# Mutating a minibinder against an importin N-terminal domain-containing protein

The target was an importin N-terminal domain-containing protein from Euteleostomi.

Target sequence: MAAVLLRRLLSSSFEEVYPSLAIDMQTAIKTELLAGIQSEGSSNIRKKVCDIAAELARNLIDDDGNNQWPEILKFLFDSVNSQDVNLREAALHIFWNFPGIFGNQQQHYLEVIKRMLVQCMQDQENPQVSVLKG

Starting binder: EEEDEDEWLERELYKLGKILIDNEELDPKVIEEAEKKVEEYEKKAEERGGSKKIEFIIKALQAFLKFLKLLFA

The two are predicted to dock like this:
């Protein structure tokens, strides 16, 4: 629901709309995107929400390279280690869209990213884990 | 009988992933060479109608290589 509206806003007028929102609304959008990824049952819709989340994260890396959305980094870490294959796929999808999501902290997250790659390769050896493209 | 092309591609992709994961001294040359190999394997997978497994591994490697370029650029 909220993710569909946010996708329209973010894809057409992000620079004018999101920064002008009240801080409470900005926080709600961040929270609802991550919650939506976790609750969405449709793989196609979940991937679209992941695309929106990645695009917002791209715009929240400031001029100094700081990521102003640390919760998405924690989400990626938790999701890669999750028992839920849908969350593991979502984490990879976000990373595929925006490998620079860690900003200036890339060296700090190098081992986490290596773990993502290892997990990805192990998931492909287990046929119950698949990537659905929509 | 020849080896399955998907099985060969999978082994080559896993070897490349292991090199990238294990090599703490990655430099721009190693990253660039890995990119060229992944691109070559992507073309081979497309020619064979590659499996979703191969496509997934290729995309993961491409994303990791982009990350490494940002890290060591």
């Amino acid at each position: 629901m909220a993710a569909v509206l946010l996708r329209r806003l973010l894809s057409s007028s992000f620079e004018e709309v999101y920064p002008s929102l009240a801080i409470d609304m900005q926080t709600a959008i961040k929270t609802e995107l991550l919650a939506g990824i976790q609750s969405e049952g449709s793989s196609n819709i979940r991937k679209k929400v992941c695309d929106i989340a990645a695009e917002l994260a791209r715009n929240l890396i400031d001029d100094d390279g700081n990521n102003q959305w640390p919760e998405i980094l924690k989400f990626l870490f938790d999701s890669v280690n999750s028992q839920d294959v849908n969350l593991r796929e979502a984490a990879l999808h976000i990373f595929w869209n925006f490998p620079g999501i860690f900003g200036n902290q890339q060296q700090h997250y190098l081992e986490v990213i290596k773990r993502m790659l290892v997990q990805c390769m192990q998931d492909q050896e287990n046929p119950q884990v698949s990537v659905l493209k929509g | 009988e020849e080896e399955d092309e998907d099985e060969w591609l999978e082994r080559e992709l896993y070897k490349l992933g292991k090199i990238l994961i294990d090599n703490e001294e990655l430099d721009p040359k190693v990253i660039e060479e890995a990119e060229k190999k992944v691109e070559e394997y992507e073309k081979k997978a497309e020619e064979r109608g590659g499996s979703k497994k191969i496509e997934f591994i290729i995309k993961a490697l491409q994303a990791f290589l982009k990350f490494l370029k940002l890290l060591f650029a």

Every structure and binding outcome here was predicted by computation rather than measured.

## Round 1: Y14I, K53L and F56M

Y14I, K53L and F56M left predicted affinity about the same. Binder positions 14 (helix 1) and 53 (helix 3) lost hydrogen bonds to the backbones of target M121 and Q124, respectively, but still touched those residues. The binder's F56 had contacted target L92, W96, C120 and Q124, whereas methionine kept only L92. A new contact between binder E10 and target Q124 may have partly compensated. The starting sequence remained the working design.

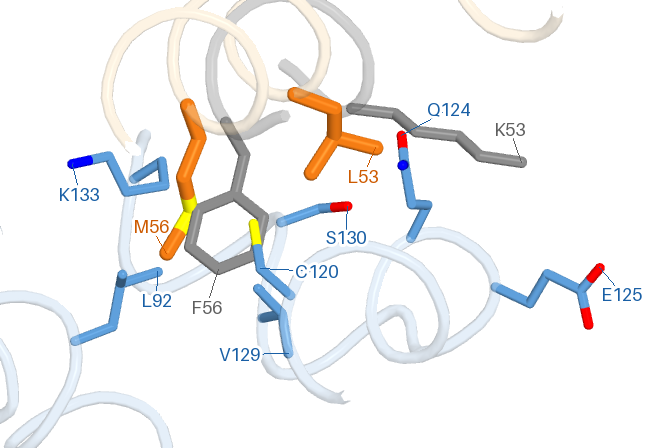
F56M and K53L, with old side chains gray, new ones orange, and target residues including L92, C120 and Q124 blue. Each close-up shows one of several predicted models, with close polar atoms joined by dashes; the text counts only contacts that most of the models share.

## Round 2: I21A, A60P and L70K

With I21A, A60P and L70K, predicted affinity fell, and the variant, which could not be placed reliably, was dropped. The binder's I21 had rested against target L117 and V118, while its A60 and L70 only grazed the target. Alanine may have removed hydrophobic contact, or proline may have distorted helix 3.

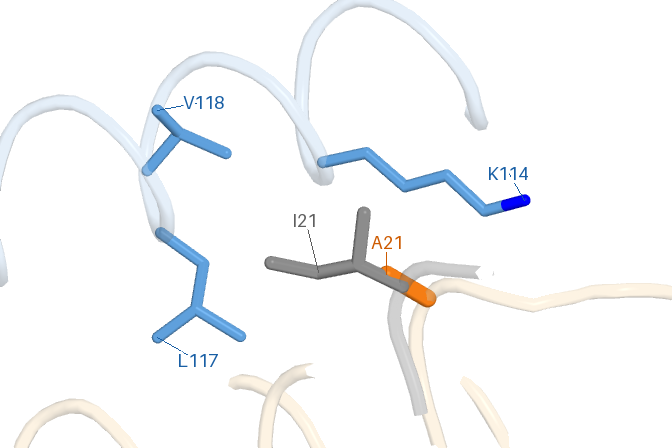
I21A laid onto the earlier design's pose, near target K114, L117 and V118.

## Round 3: F56Y and K59Q

F56Y and K59Q made little difference to predicted affinity and were not kept. The binder's Y56 retained target L92, C120 and Q124 but lost W96, which binder Q59 touched as lysine had. Neither new polar group found a hydrogen-bond partner on the target.

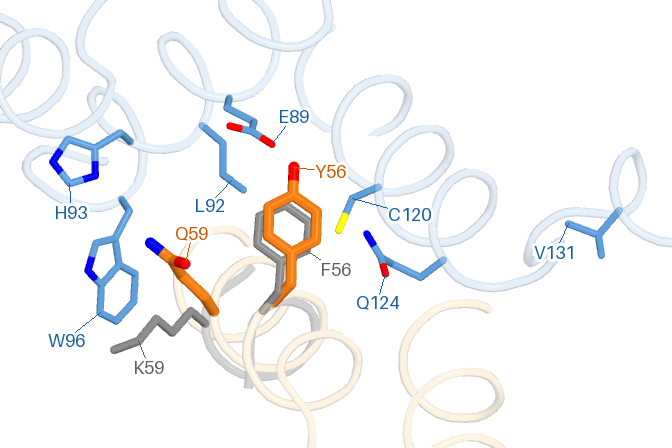
F56Y and K59Q near target L92, W96, C120 and Q124.

## Round 4: E55D and K59R

Predicted affinity held roughly steady after E55D and K59R, so the working design stood. Neither acid at binder position 55 made lasting target contact. At binder position 59, arginine preserved the charge and exchanged target W96 for L92.

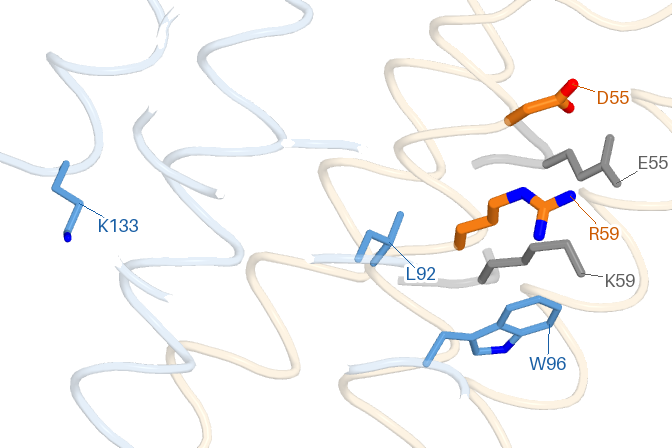
K59R and E55D near target L92, W96 and K133.

## Round 5: K53I and A63V

K53I and A63V brought a fall in predicted affinity and were discarded. No dependable complex emerged. The binder's K53 had hydrogen-bonded to target Q124, but round 1 had tolerated losing that bond. The likelier cause was binder position 63, where alanine lay against target F95 and W96 and a branched valine may not have fitted.

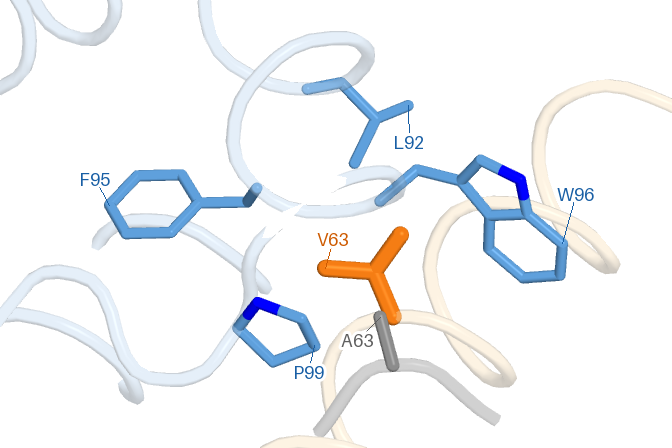
A63V near target L92, F95, W96 and P99.

## Round 6: K53T, F56A and L71I

After K53T, F56A and L71I, predicted affinity was essentially unchanged, and none was retained. The binder's T53 and A56 contacted only target Q124. Binder position 71 lost its backbone hydrogen bond to target Q106 but extended its contacts to Q107 and L110, perhaps offsetting the missing aromatic ring.

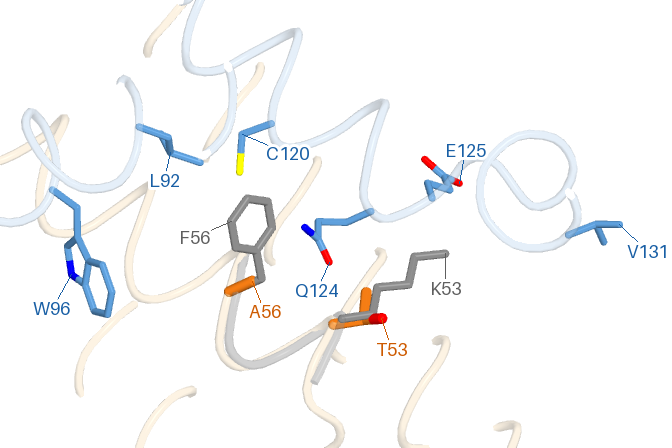
F56A and K53T near target L92, W96, C120 and Q124.

## Round 7: K59L and L70V

With K59L and L70V, predicted affinity rose, and both entered the working design. Where binder K59 had touched only target W96, leucine reached L92, H93 and W96, a largely hydrophobic and aromatic patch that plausibly suited it better than lysine, glutamine or arginine. The binder's V70 settled against target P99, which L70 had only brushed. Binder Q62 also gained a hydrogen bond to target W96, and binder F56 reached target R88 and E89. Neither mutation could be credited alone.

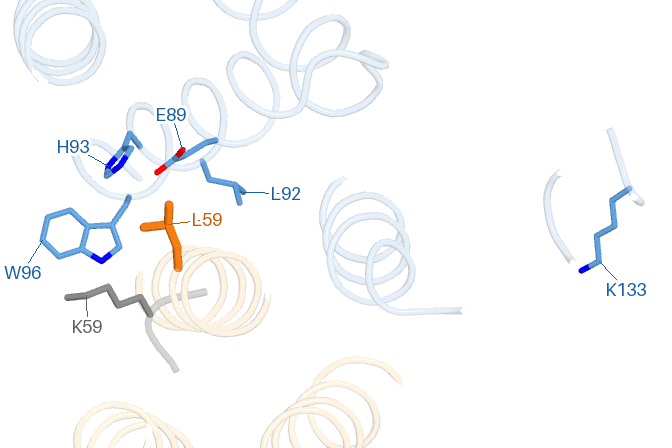
K59L near target L92, H93 and W96.

## Round 8: I21F and K53Q

I21F and K53Q lowered predicted affinity and were set aside. The binder's F21 kept isoleucine's contacts and added target M121, while its Q53 lost target Q124. Binder A60 left target C120, and binder L61 shifted from target L117 to M121. The larger ring may have disturbed neighboring packing despite adding contact.

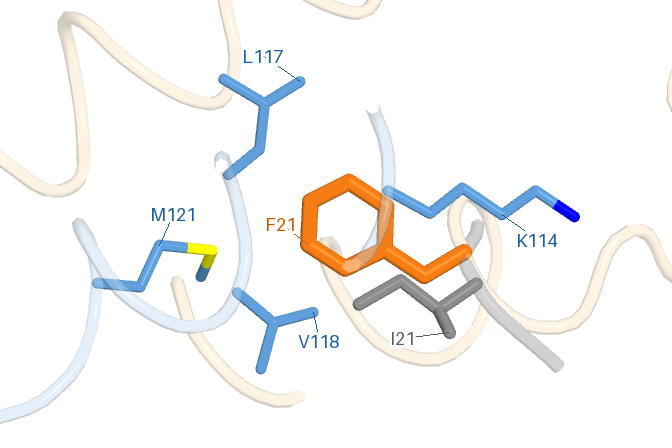
I21F near target K114, L117, V118 and M121.

## Round 9: E10G and N23F

Following E10G and N23F, predicted affinity fell, leaving the working design unchanged. Binder G10 only skimmed target E125, and binder loop position 23 stayed marginal to target K114. These contacts did not explain the fall, although glycine can destabilize a helix.

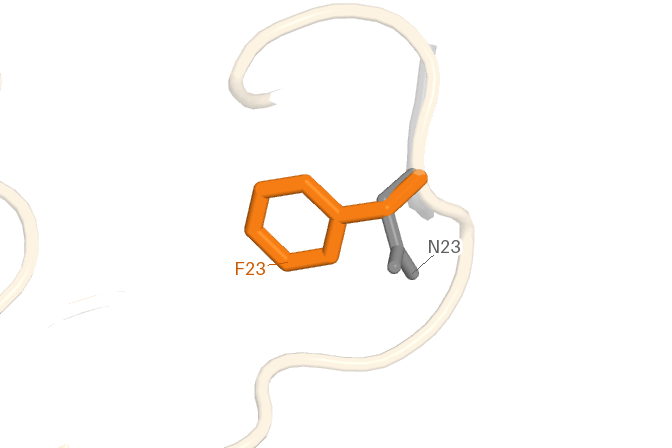
N23F, with no target residue close enough to be drawn.

## Round 10: E10D and L68F

E10D and L68F reduced predicted affinity and were dropped. Binder D10 scarcely reached target Q124, and binder position 68 still only grazed target L110. The effect may have been indirect: binder F64 traded target K114 for F95 and M116, while binder F67 lost target L110.

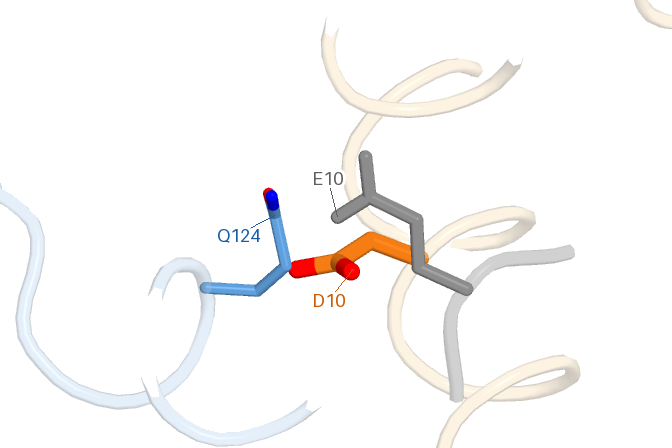
E10D near target Q124.

## Round 11: K52N and L68W

With K52N and L68W, predicted affinity fell sharply, and neither was kept. The binder's K52 had formed a salt bridge with target E89, which neutral asparagine could not reproduce, and tryptophan may have crowded the area near target L110. Without a trustworthy model of the complex, both explanations remained tentative.

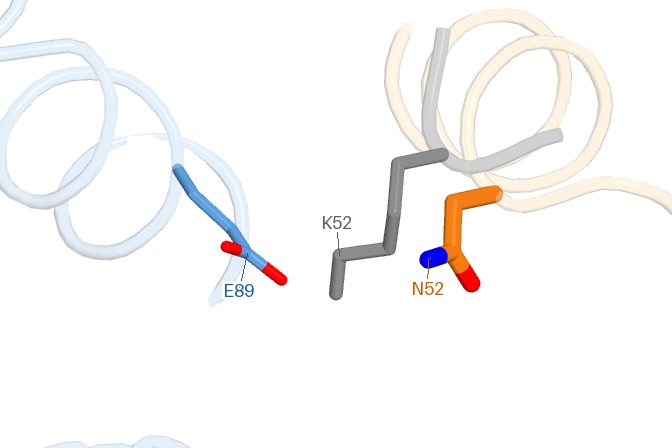
K52N near target E89.

## Round 12: K53R, A60S and F67S

K53R, A60S and F67S caused a steep fall in predicted affinity and were discarded. The binder's F67 had lain against target F95, Q106, L110 and I113. Serine made hydrogen bonds to target Q106 and the P99 backbone but lost L110 and I113. Binder S60 and L59 both lost target L92, and binder R53 hardly reached target Q124. The new polar bonds apparently could not replace the lost hydrophobic packing.

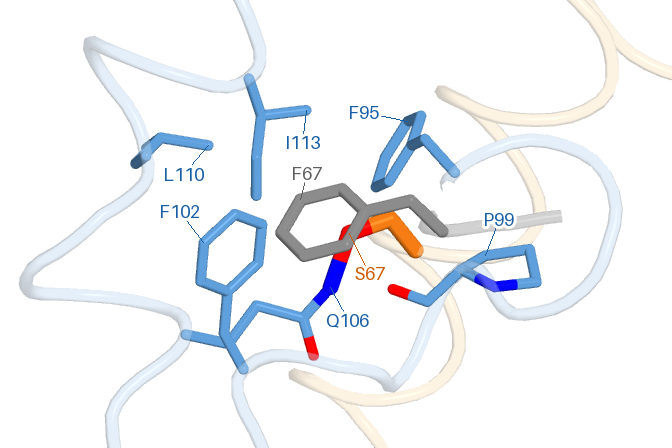
F67S near target F95, P99, Q106, L110 and I113.

## Round 13: E10M, Y14W and A63P

After E10M, Y14W and A63P, predicted affinity fell far below that of the working design, which stood. The variant's placement was uncertain. Binder Y14 had contacted target M121, and binder A63 target F95 and W96. Proline probably disrupted helix 3 at those rings, though the other mutations may have contributed.

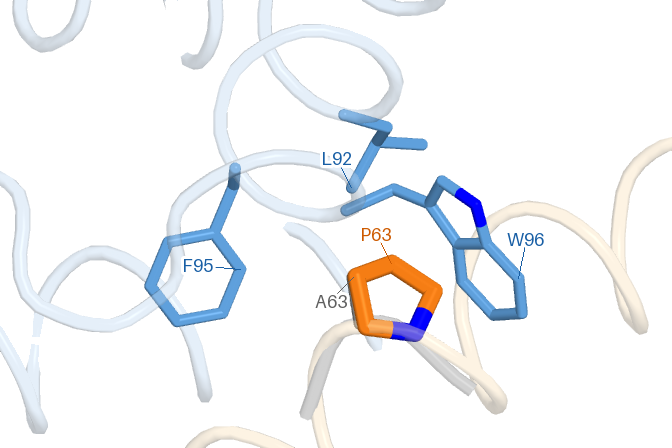
A63P near target L92, F95 and W96.

## Round 14: E10Q and K52R

E10Q and K52R raised predicted affinity and were carried forward. The binder's R52 preserved the salt bridge with target E89 while adding contact with V85 and a hydrogen bond to N86. Binder F67 also gained target F102. Arginine's broad guanidinium group can serve several partners, making it the likelier contributor, since binder position 10 still lacked steady contact.

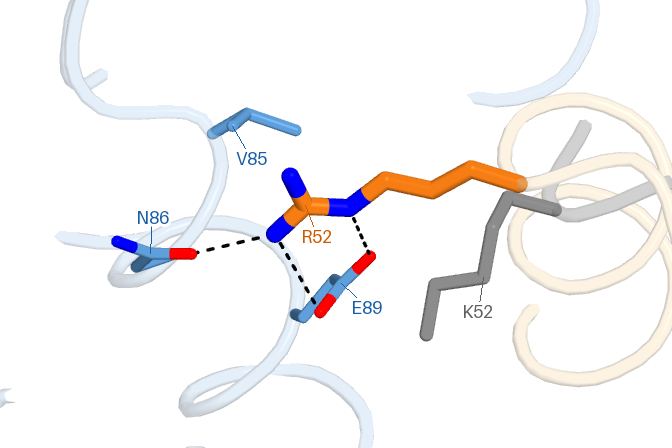
K52R near target V85, N86 and E89.

## Round 15: Q10K, I21V and K66R

With Q10K, I21V and K66R, predicted affinity rose, and all joined the working design. The binder's longer K10 reached target Q124. Its V21 retained target L117, V118 and the backbone hydrogen bond to K114, and now also nestled against K114. Binder R66 kept target W96 and P99 and added a hydrogen bond to the W96 backbone. Any of these gains could have helped.

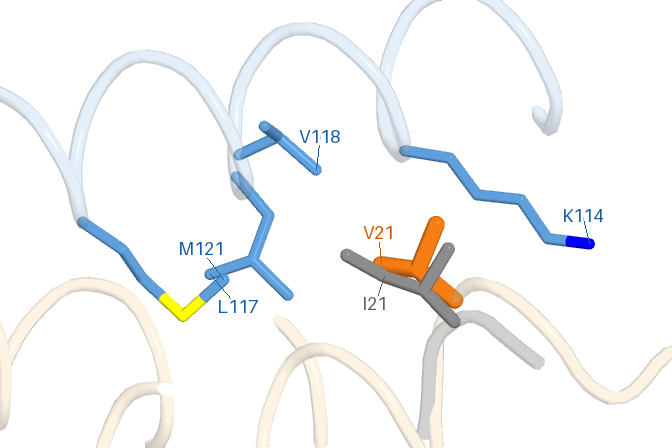
I21V near target K114, L117, V118 and M121.

## Round 16: L13E, E24D and L61I

L13E, E24D and L61I sent predicted affinity sharply down and were rejected. Binder L61 had contacted target L117, but isoleucine, branched closer to the backbone, made no steady contact. Binder Y14, K53 and F56 lost target Q122, Q124 and D123, respectively. Binder E13 and D24 only skimmed the target, though a charge replacing L13 may have unsettled the binder's own packing.

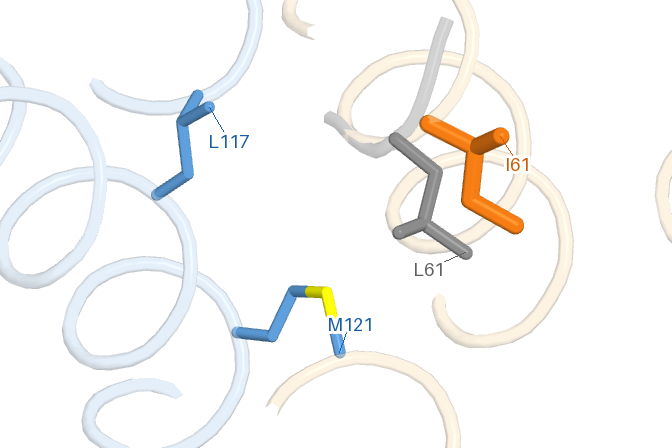
L61I near target L117 and M121.

## The final design

The best design came from round 15 and carried E10K, I21V, K52R, K59L, K66R and L70V. Its predicted affinity was far above the starting binder's, and its interface was modeled with confidence.

Final binder: EEEDEDEWLKRELYKLGKILVDNEELDPKVIEEAEKKVEEYEKKAEERGGSRKIEFIILALQAFLRFLKVLFA

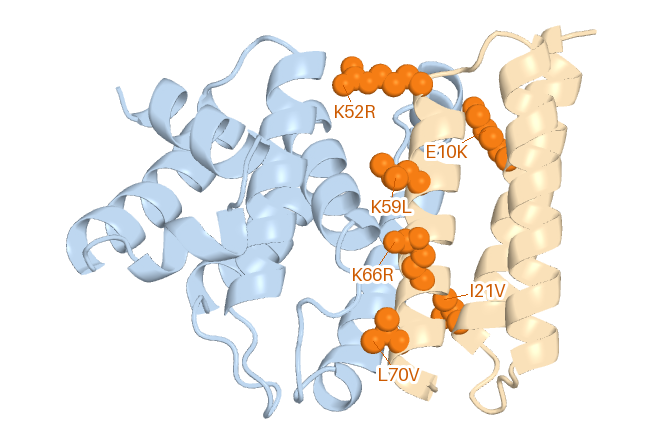
The final complex, with the target pale blue, the binder pale orange and side chains that differ from the start as orange spheres.

## What this target wants from a binder

The predictions favored a hydrophobic face on binder helix 3: L59 against target L92, H93 and W96; L61 against target L117; and aromatic F64 and F67 over the patch around target I113. Small alanines suited binder positions 60 and 63, which faced target C120 and the F95 and W96 rings, respectively. On binder helix 1, a compact aliphatic residue at 21 suited target L117 and V118.

Around this core, the predictions favored arginine at binder position 52, for target N86 and E89, and at 66, for the target W96 backbone. Binder position 56 tolerated varied side chains despite its extensive contacts.

They disfavored proline in binder helix 3, bulky aromatics at 21 or 68, serine at 60 or 67, beta-branching at 61 or 63, and loss of the positive charge at 52. Because mutations always came in groups, each of these preferences remained an inference.